User: How can a small binder grip a surface that mixes greasy side chains with acidic ones, when covering a polar group costs it its water? The target is a tetratricopeptide repeat protein from Gammaproteobacteria, and the minibinder has 67 residues.

Target: MLNLDDELYEKISEMSDLGNSFMDDGEYPRALKIFEEALDLLPAPRNTWEAYTWLKAGIADALFSVKDYERATEELYDAMNGPDGASNPFILLRLGQSLYERGKSEGIDFLFKAYMLEGEEIFSEEDGKYLALVKDRLATNQSQLH

Starting binder: MEEMRELLLPFIRVLARKHPRAGRDFERRARAADDEELLRVIREFREFRVRHEGSFSRYGRRRWPRR

Structure prediction before any mutation:
Amino acid sequence: MLNLDDELYEKISEMSDLGNSFMDDGEYPRALKIFEEALDLLPAPRNTWEAYTWLKAGIADALFSVKDYERATEELYDAMNGPDGASNPFILLRLGQSLYERGKSEGIDFLFKAYMLEGEEIFSEEDGKYLALVKDRLATNQSQLH
Amino acid sequence: MEEMRELLLPFIRVLARKHPRAGRDFERRARAADDEELLRVIREFREFRVRHEGSFSRYGRRRWPRR
């Protein structure tokens, strides 16, 4: 397993911090652009790096923030194919949200997985409707116990 | 709770790749658990993940990866 070159790691880290600052300031298109530029710096094959997963999640978060749920879904599926992506609670949360906003009921399955991994904490800054969907599913599971 | 057990087991196996002893313990306990014990296993699994892999709130990261 290879590590990123120290200089490249530091550059990507700085770009990612800048992208996060844009996200904090609500400058989502700028965040998206810097995350994409950082992603382009990864040596091929790009999807073998842990940074790939994190940068795809950042790209998807920016897209989700501007309500581009179709592109967010695509980027989140890409993130799930990166290292540790399929078990990343934030990726699962954003995928579930993006699918749900597109009218895809399978989004609730991903919300439930995020809940399984981190509980209510991961929903604490989210619209309350998503945790409500999970709670409704828990109530259904409870009613099926005999 | 059977659905919760079925969803938990694959995540435990992912954890086991980096933490094999903890993973085996969590898996054994999850498979044998009744409903109340399963909720406790889930809580402990979450706490272990936070302690060793970090929390994925708001921006989804604790540190930038080196790889």

Expert: It has to cover the nonpolar patches while offering partners to the polar groups it buries. The starting binder lays helices 1 and 3 around the target's Met116 and Leu117, and runs a long C-terminal loop past the target's Trp54. All structures and outcomes here are predictions, with no measurements behind them. Each trial is compared with the parent, the best design so far.

User: What happens with R46W in helix 3 and R67P at the C-terminus?

Expert: Predicted affinity decreases. In the parent, Arg46 hydrogen-bonds to the backbone of target Tyr115 and Met116, while Arg67 makes backbone bonds and a salt bridge with target Glu50. Tryptophan lacks arginine's flexible reach and proline has no backbone NH, so either could be responsible. The variant has no reliable pose to distinguish them.

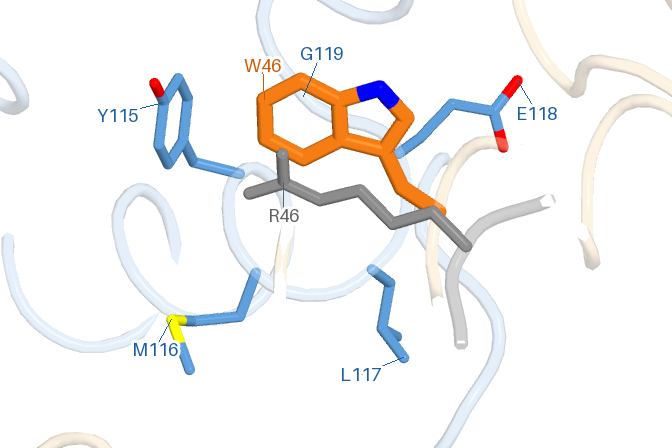
R46W beside target Tyr115 through Gly119, with the old side chain gray, the new one orange and target residues blue. Each close-up shows one of several predicted models, with close polar atoms joined by dashes; the discussion ignores those that don't recur across predictions.

User: And K18F in helix 1?

Expert: It is predicted to be damaging. The binder's Lys18 forms a salt bridge with target Asp84, whereas phenylalanine finds no lasting partner. Binder Glu3 and Arg46 also lose hydrogen bonds, and a new salt bridge from binder Arg58 to target Asp24 apparently fails to compensate.

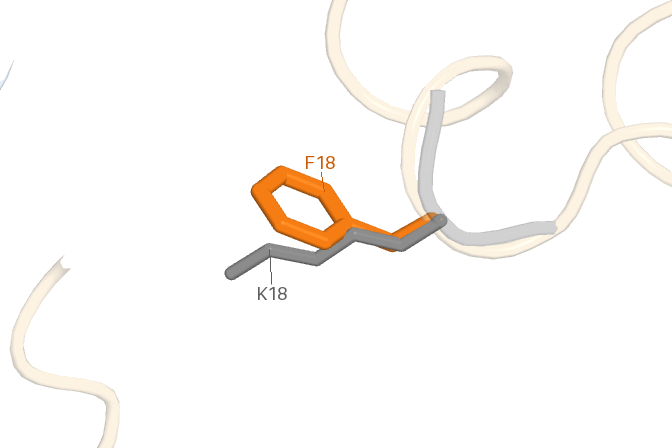
K18F, with the old binder laid onto the new pose and no target residue near enough to draw.

User: What about R46L with R63N in the loop?

Expert: Predicted affinity is much lower, and the variant cannot be placed with confidence. Leucine's side chain cannot replace the bonds from binder Arg46 to the target backbone, while binder Arg63 only grazes target Trp54. That makes R46L the likelier cause, though this trial does not isolate it.

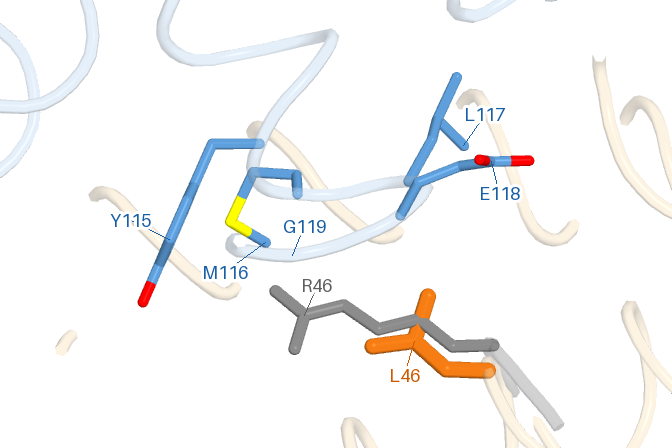
R46L laid onto the parent's pose, beside target Tyr115 through Gly119.

User: How does R49E in helix 3 fare?

Expert: The modelled interface deteriorates sharply. Binder Arg49 lies against target Leu117, hydrogen-bonds to its backbone and pairs with target Glu118. No dependable pose emerges for the variant, but glutamate cannot donate that hydrogen bond and would probably repel the neighbouring acid.

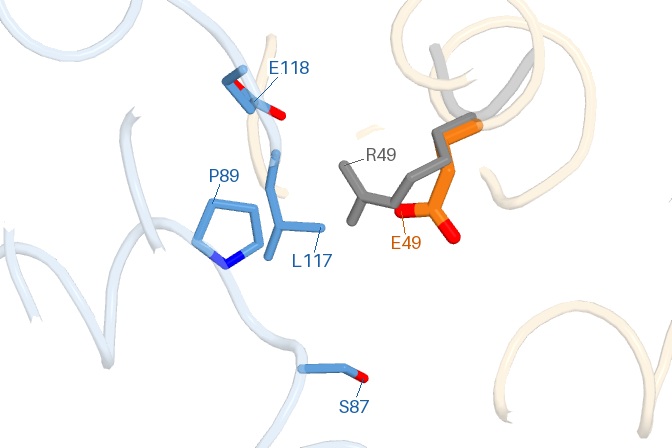
R49E laid onto the parent's pose, near target Ser87, Pro89, Leu117 and Glu118.

User: And R49F together with P65F in the loop?

Expert: The pair is expected to reduce affinity greatly, leaving no convincing pose. Phenylalanine removes the polar group of binder Arg49. It also replaces the compact Pro65 that nestles against target Glu50, Ala51 and Trp54. Lost hydrogen bonding and added bulk may both matter.

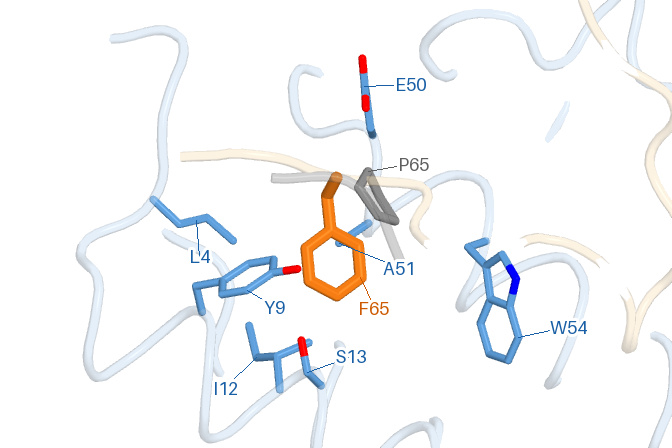
P65F near target Tyr9, Glu50, Ala51 and Trp54.

User: What does W64Y do in the loop?

Expert: It is predicted to be tolerated, and the parent stays. Binder Trp64 rests on target Ser16, Trp54 and Leu55. Tyrosine exchanges the Leu55 contact for target Ser13 and hydrogen-bonds to target Asp17 and Asn20. These bonds may only repay the cost of displacing water.

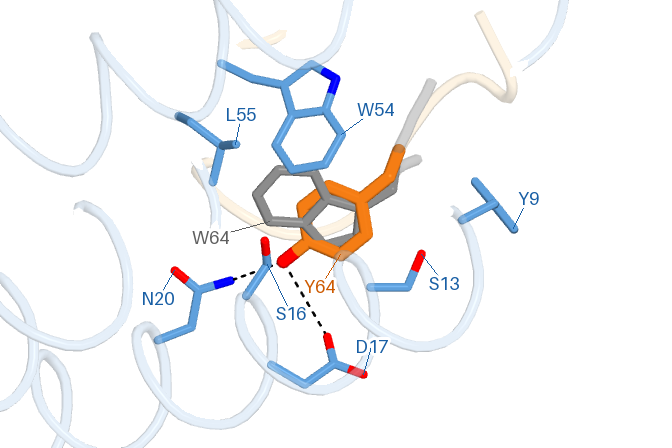
W64Y among target Ser13, Ser16, Asp17, Asn20 and Trp54.

User: What about M4P in helix 1 with F56W in the loop?

Expert: Predicted affinity increases greatly, and this becomes the parent. Binder Trp56 keeps phenylalanine's contacts with target Trp54, Asn88, Pro89 and Glu118, and its larger ring also reaches Phe90. Binder Tyr59 gains contacts with target Trp54 and Ala57. Pro4 stays on target Met116 but trades Phe112 and Leu138 for Asn141, near the helix start where proline is easily accommodated. Fuller aromatic packing is a plausible explanation, but neither mutation is tested alone.

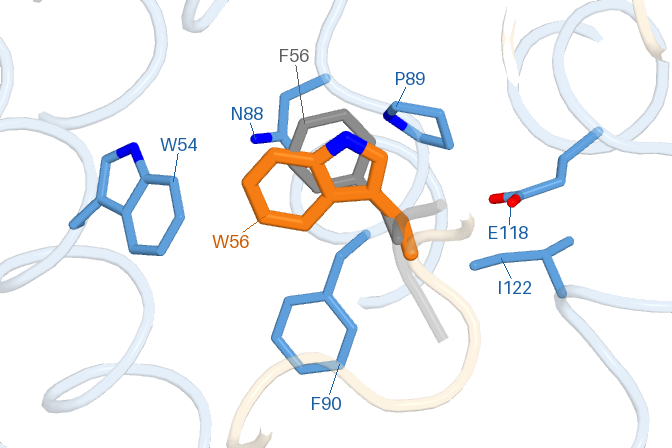
F56W beside target Trp54, Asn88, Pro89, Phe90 and Glu118.

User: How does R49L compare?

Expert: It is predicted to be severely damaging, with no trustworthy pose. In this parent, Arg49 touches target Leu117 and bonds to its backbone, without the earlier salt bridge. Leucine offers only packing. Every replacement tried here lacks a side-chain donor, which suggests that the hydrogen bond matters.

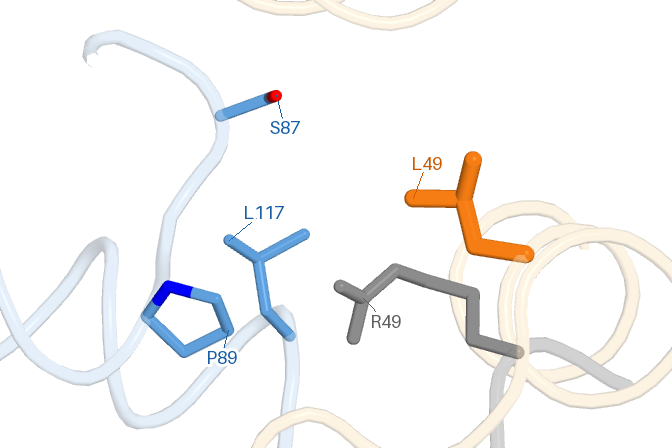
R49L near target Ser87, Pro89 and Leu117.

User: And W64P?

Expert: The modelled interface improves, so the mutation is carried forward. Binder Pro64 keeps target Ser16 and Trp54, gives up Leu55, and gains Ser13 and a backbone hydrogen bond to Tyr9. The backbone of binder Arg61 through Arg63 forms new bonds with target Trp54 and Asn20. Unlike either aromatic residue, proline restricts the backbone, which may hold the loop in a suitable shape.

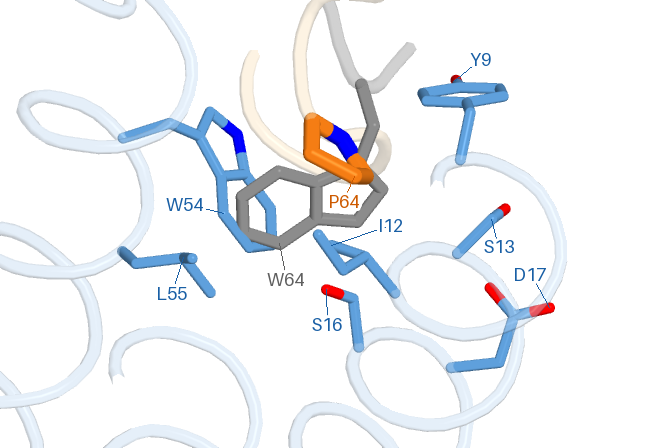
W64P beside target Tyr9, Ser13, Ser16 and Trp54.

User: What comes of E3W in helix 1?

Expert: Predicted affinity is far lower. Binder Glu3 makes a salt bridge with target Arg137 and a hydrogen bond to Asn141. Tryptophan loses both and lies on target Phe112, Met116 and Leu138, while binder Pro4 loses its packing. The added greasy contact seems a poor substitute for matched polar partners.

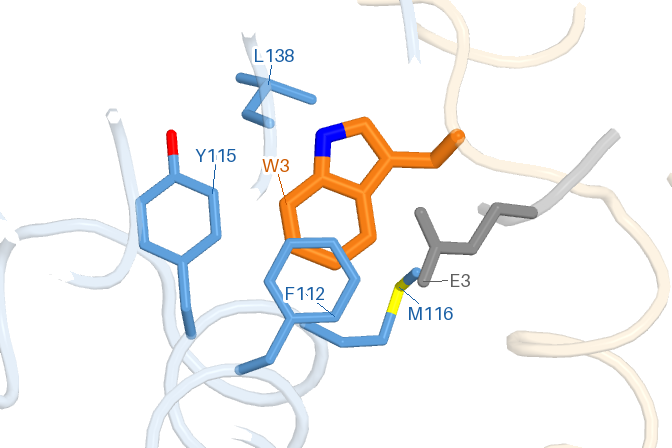
E3W near target Phe112, Tyr115, Met116 and Leu138, with the old binder laid onto the new pose.

User: What about R46Q?

Expert: It is expected to enhance affinity and joins the parent. Binder Gln46 keeps the bond to the backbone of target Tyr115 and the packing against Glu118 and Gly119, but drops the Met116 bond and Leu117 contact. Binder Met1 gains contacts with target Leu138 and Asn141, while binder Arg61 loses a backbone bond. A slim, flexible donor may suffice here, something neither tryptophan nor leucine provides, but the contacts do not clearly explain the gain.

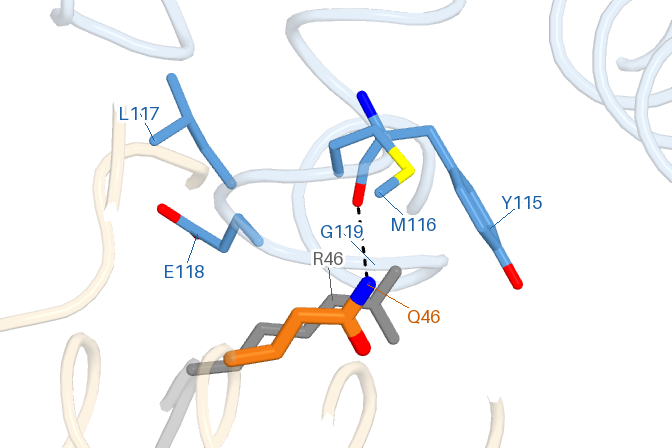
R46Q beside target Tyr115 through Gly119.

User: And F11L in helix 1?

Expert: Predicted affinity decreases. Binder Phe11 spans target Ser87, Lys113, Met116 and Leu117, whereas leucine reaches only Lys113 and Leu117. The smaller side chain probably leaves this patch underfilled. The distant salt bridge from binder Arg67 to target Glu50 also disappears.

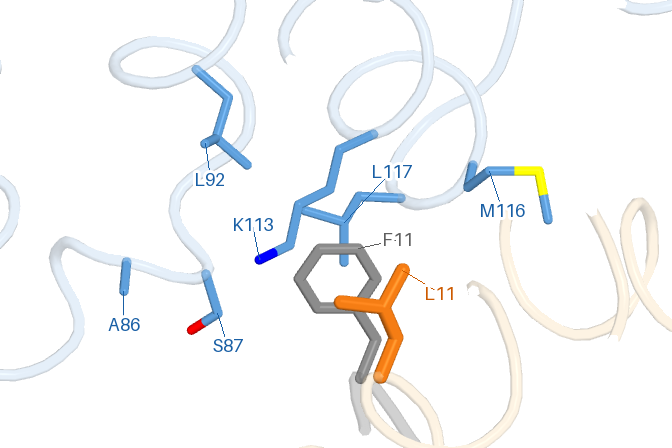
F11L among target Ser87, Lys113, Met116 and Leu117.

User: How does Y59G in the loop fare?

Expert: Predicted affinity is about the same, and the parent is kept. Binder Tyr59 touches target Trp54, Ala57, Gly58 and Phe90 and bonds to the backbone there, while glycine makes no persistent contact. A new salt bridge from binder Arg62 to target Asp24 may offset some of the loss.

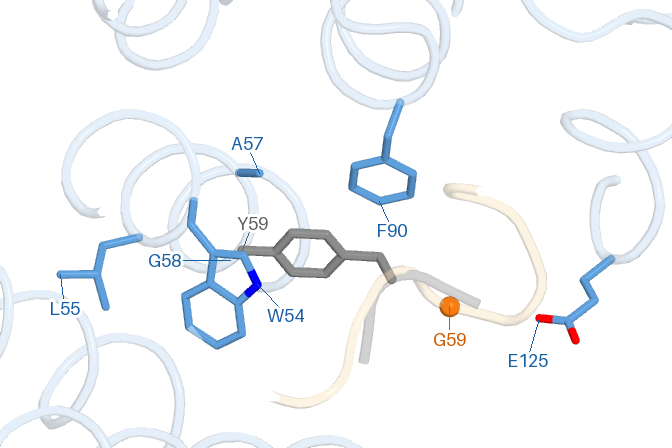
Y59G near target Trp54, Ala57, Gly58 and Phe90.

User: What does R66H do, near the loop's end?

Expert: The modelled interface is comparable, so the mutation is not adopted. Both residues pair with the backbone of target Leu4 and touch Tyr9. Histidine replaces the salt bridge to target Asp6 with a hydrogen bond and added packing, apparently an even exchange.

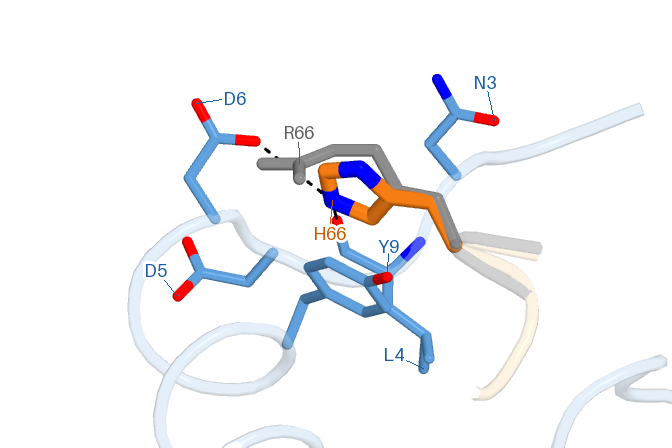
R66H beside target Leu4, Asp6 and Tyr9.

User: And S57A with G60H, both in the loop?

Expert: The pair is predicted to be tolerated, without displacing the parent. Binder Ala57 loses serine's contact with target Ile122 but keeps its bond to Glu118, and binder His60 keeps glycine's bond to target Asn20. Both bonds use the binder's backbone, which may explain why the side chains matter little.

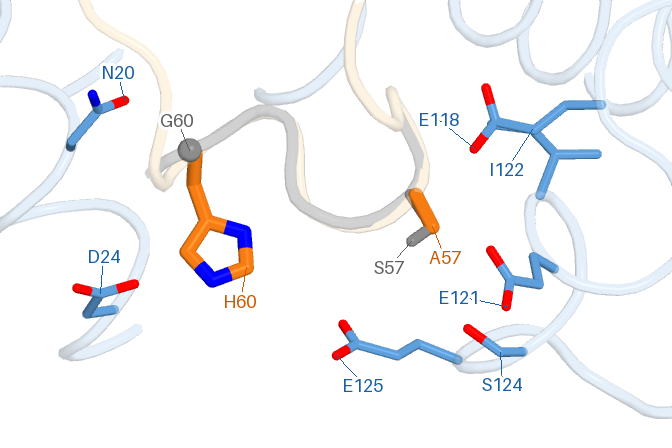
S57A and G60H near target Asn20, Glu118, Glu121 and Ile122.

User: What about R63V?

Expert: Predicted affinity is essentially unchanged, and the parent stands. Binder Arg63 hydrogen-bonds to target Ser13, whereas valine bonds through its backbone to target Trp54. Binder Arg61 gains a salt bridge with target Asp61 as binder Tyr59 loses contacts, so the loop seems to redistribute its grip.

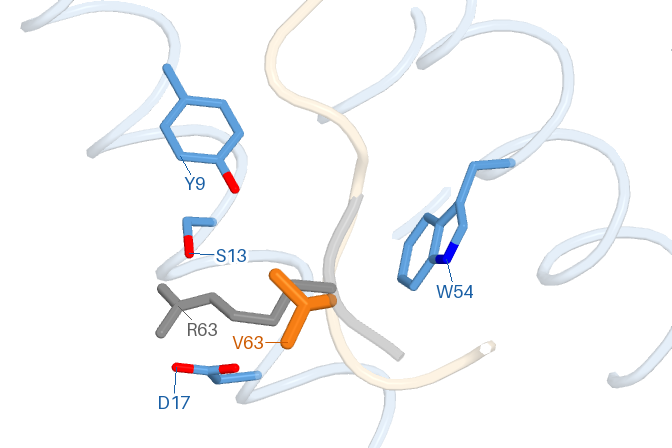
R63V near target Tyr9, Ser13, Asp17 and Trp54.

User: Which design is best overall?

Expert: The one carrying M4P, R46Q, F56W and W64P, whose predicted affinity is much higher than the start's and whose interface is modelled with confidence.

Final binder: MEEPRELLLPFIRVLARKHPRAGRDFERRARAADDEELLRVIREFQEFRVRHEGSWSRYGRRRPPRR

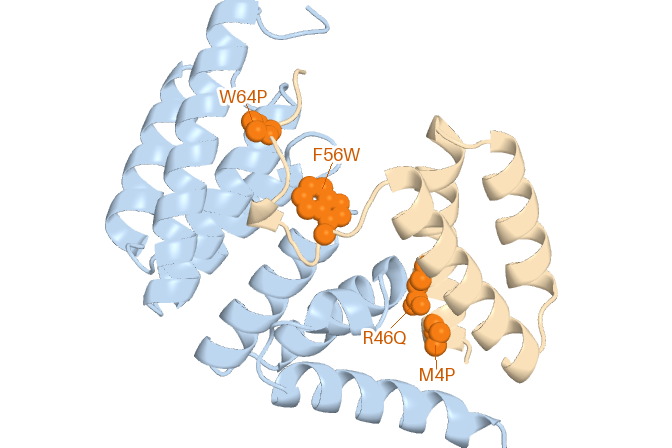
The whole final complex, with the target pale blue, the binder pale orange and the side chains that differ from the start as orange spheres.

User: What does this target want from a binder?

Expert: The predictions favor nonpolar cover over target Met116 and Leu117, with binder Phe11 preferred to leucine. Around that patch they favor polar partners: binder Glu3 for target Arg137 and Asn141, and the donors Gln46 and Arg49 for the target's backbone. In the binder's loop they favor proline at 64 and a large aromatic at 56, although Trp56 is supported only together with Pro4. Binder positions 57, 59, 60, 63 and 66 accept the substitutions tried.

The predictions argue against shrinking the binder's Phe11, reversing the charge of its Arg49, or replacing its Glu3, Lys18 or Arg49 with hydrophobic side chains. The same caution may apply to hydrophobic residues at binder position 46, though that evidence comes only from paired mutations.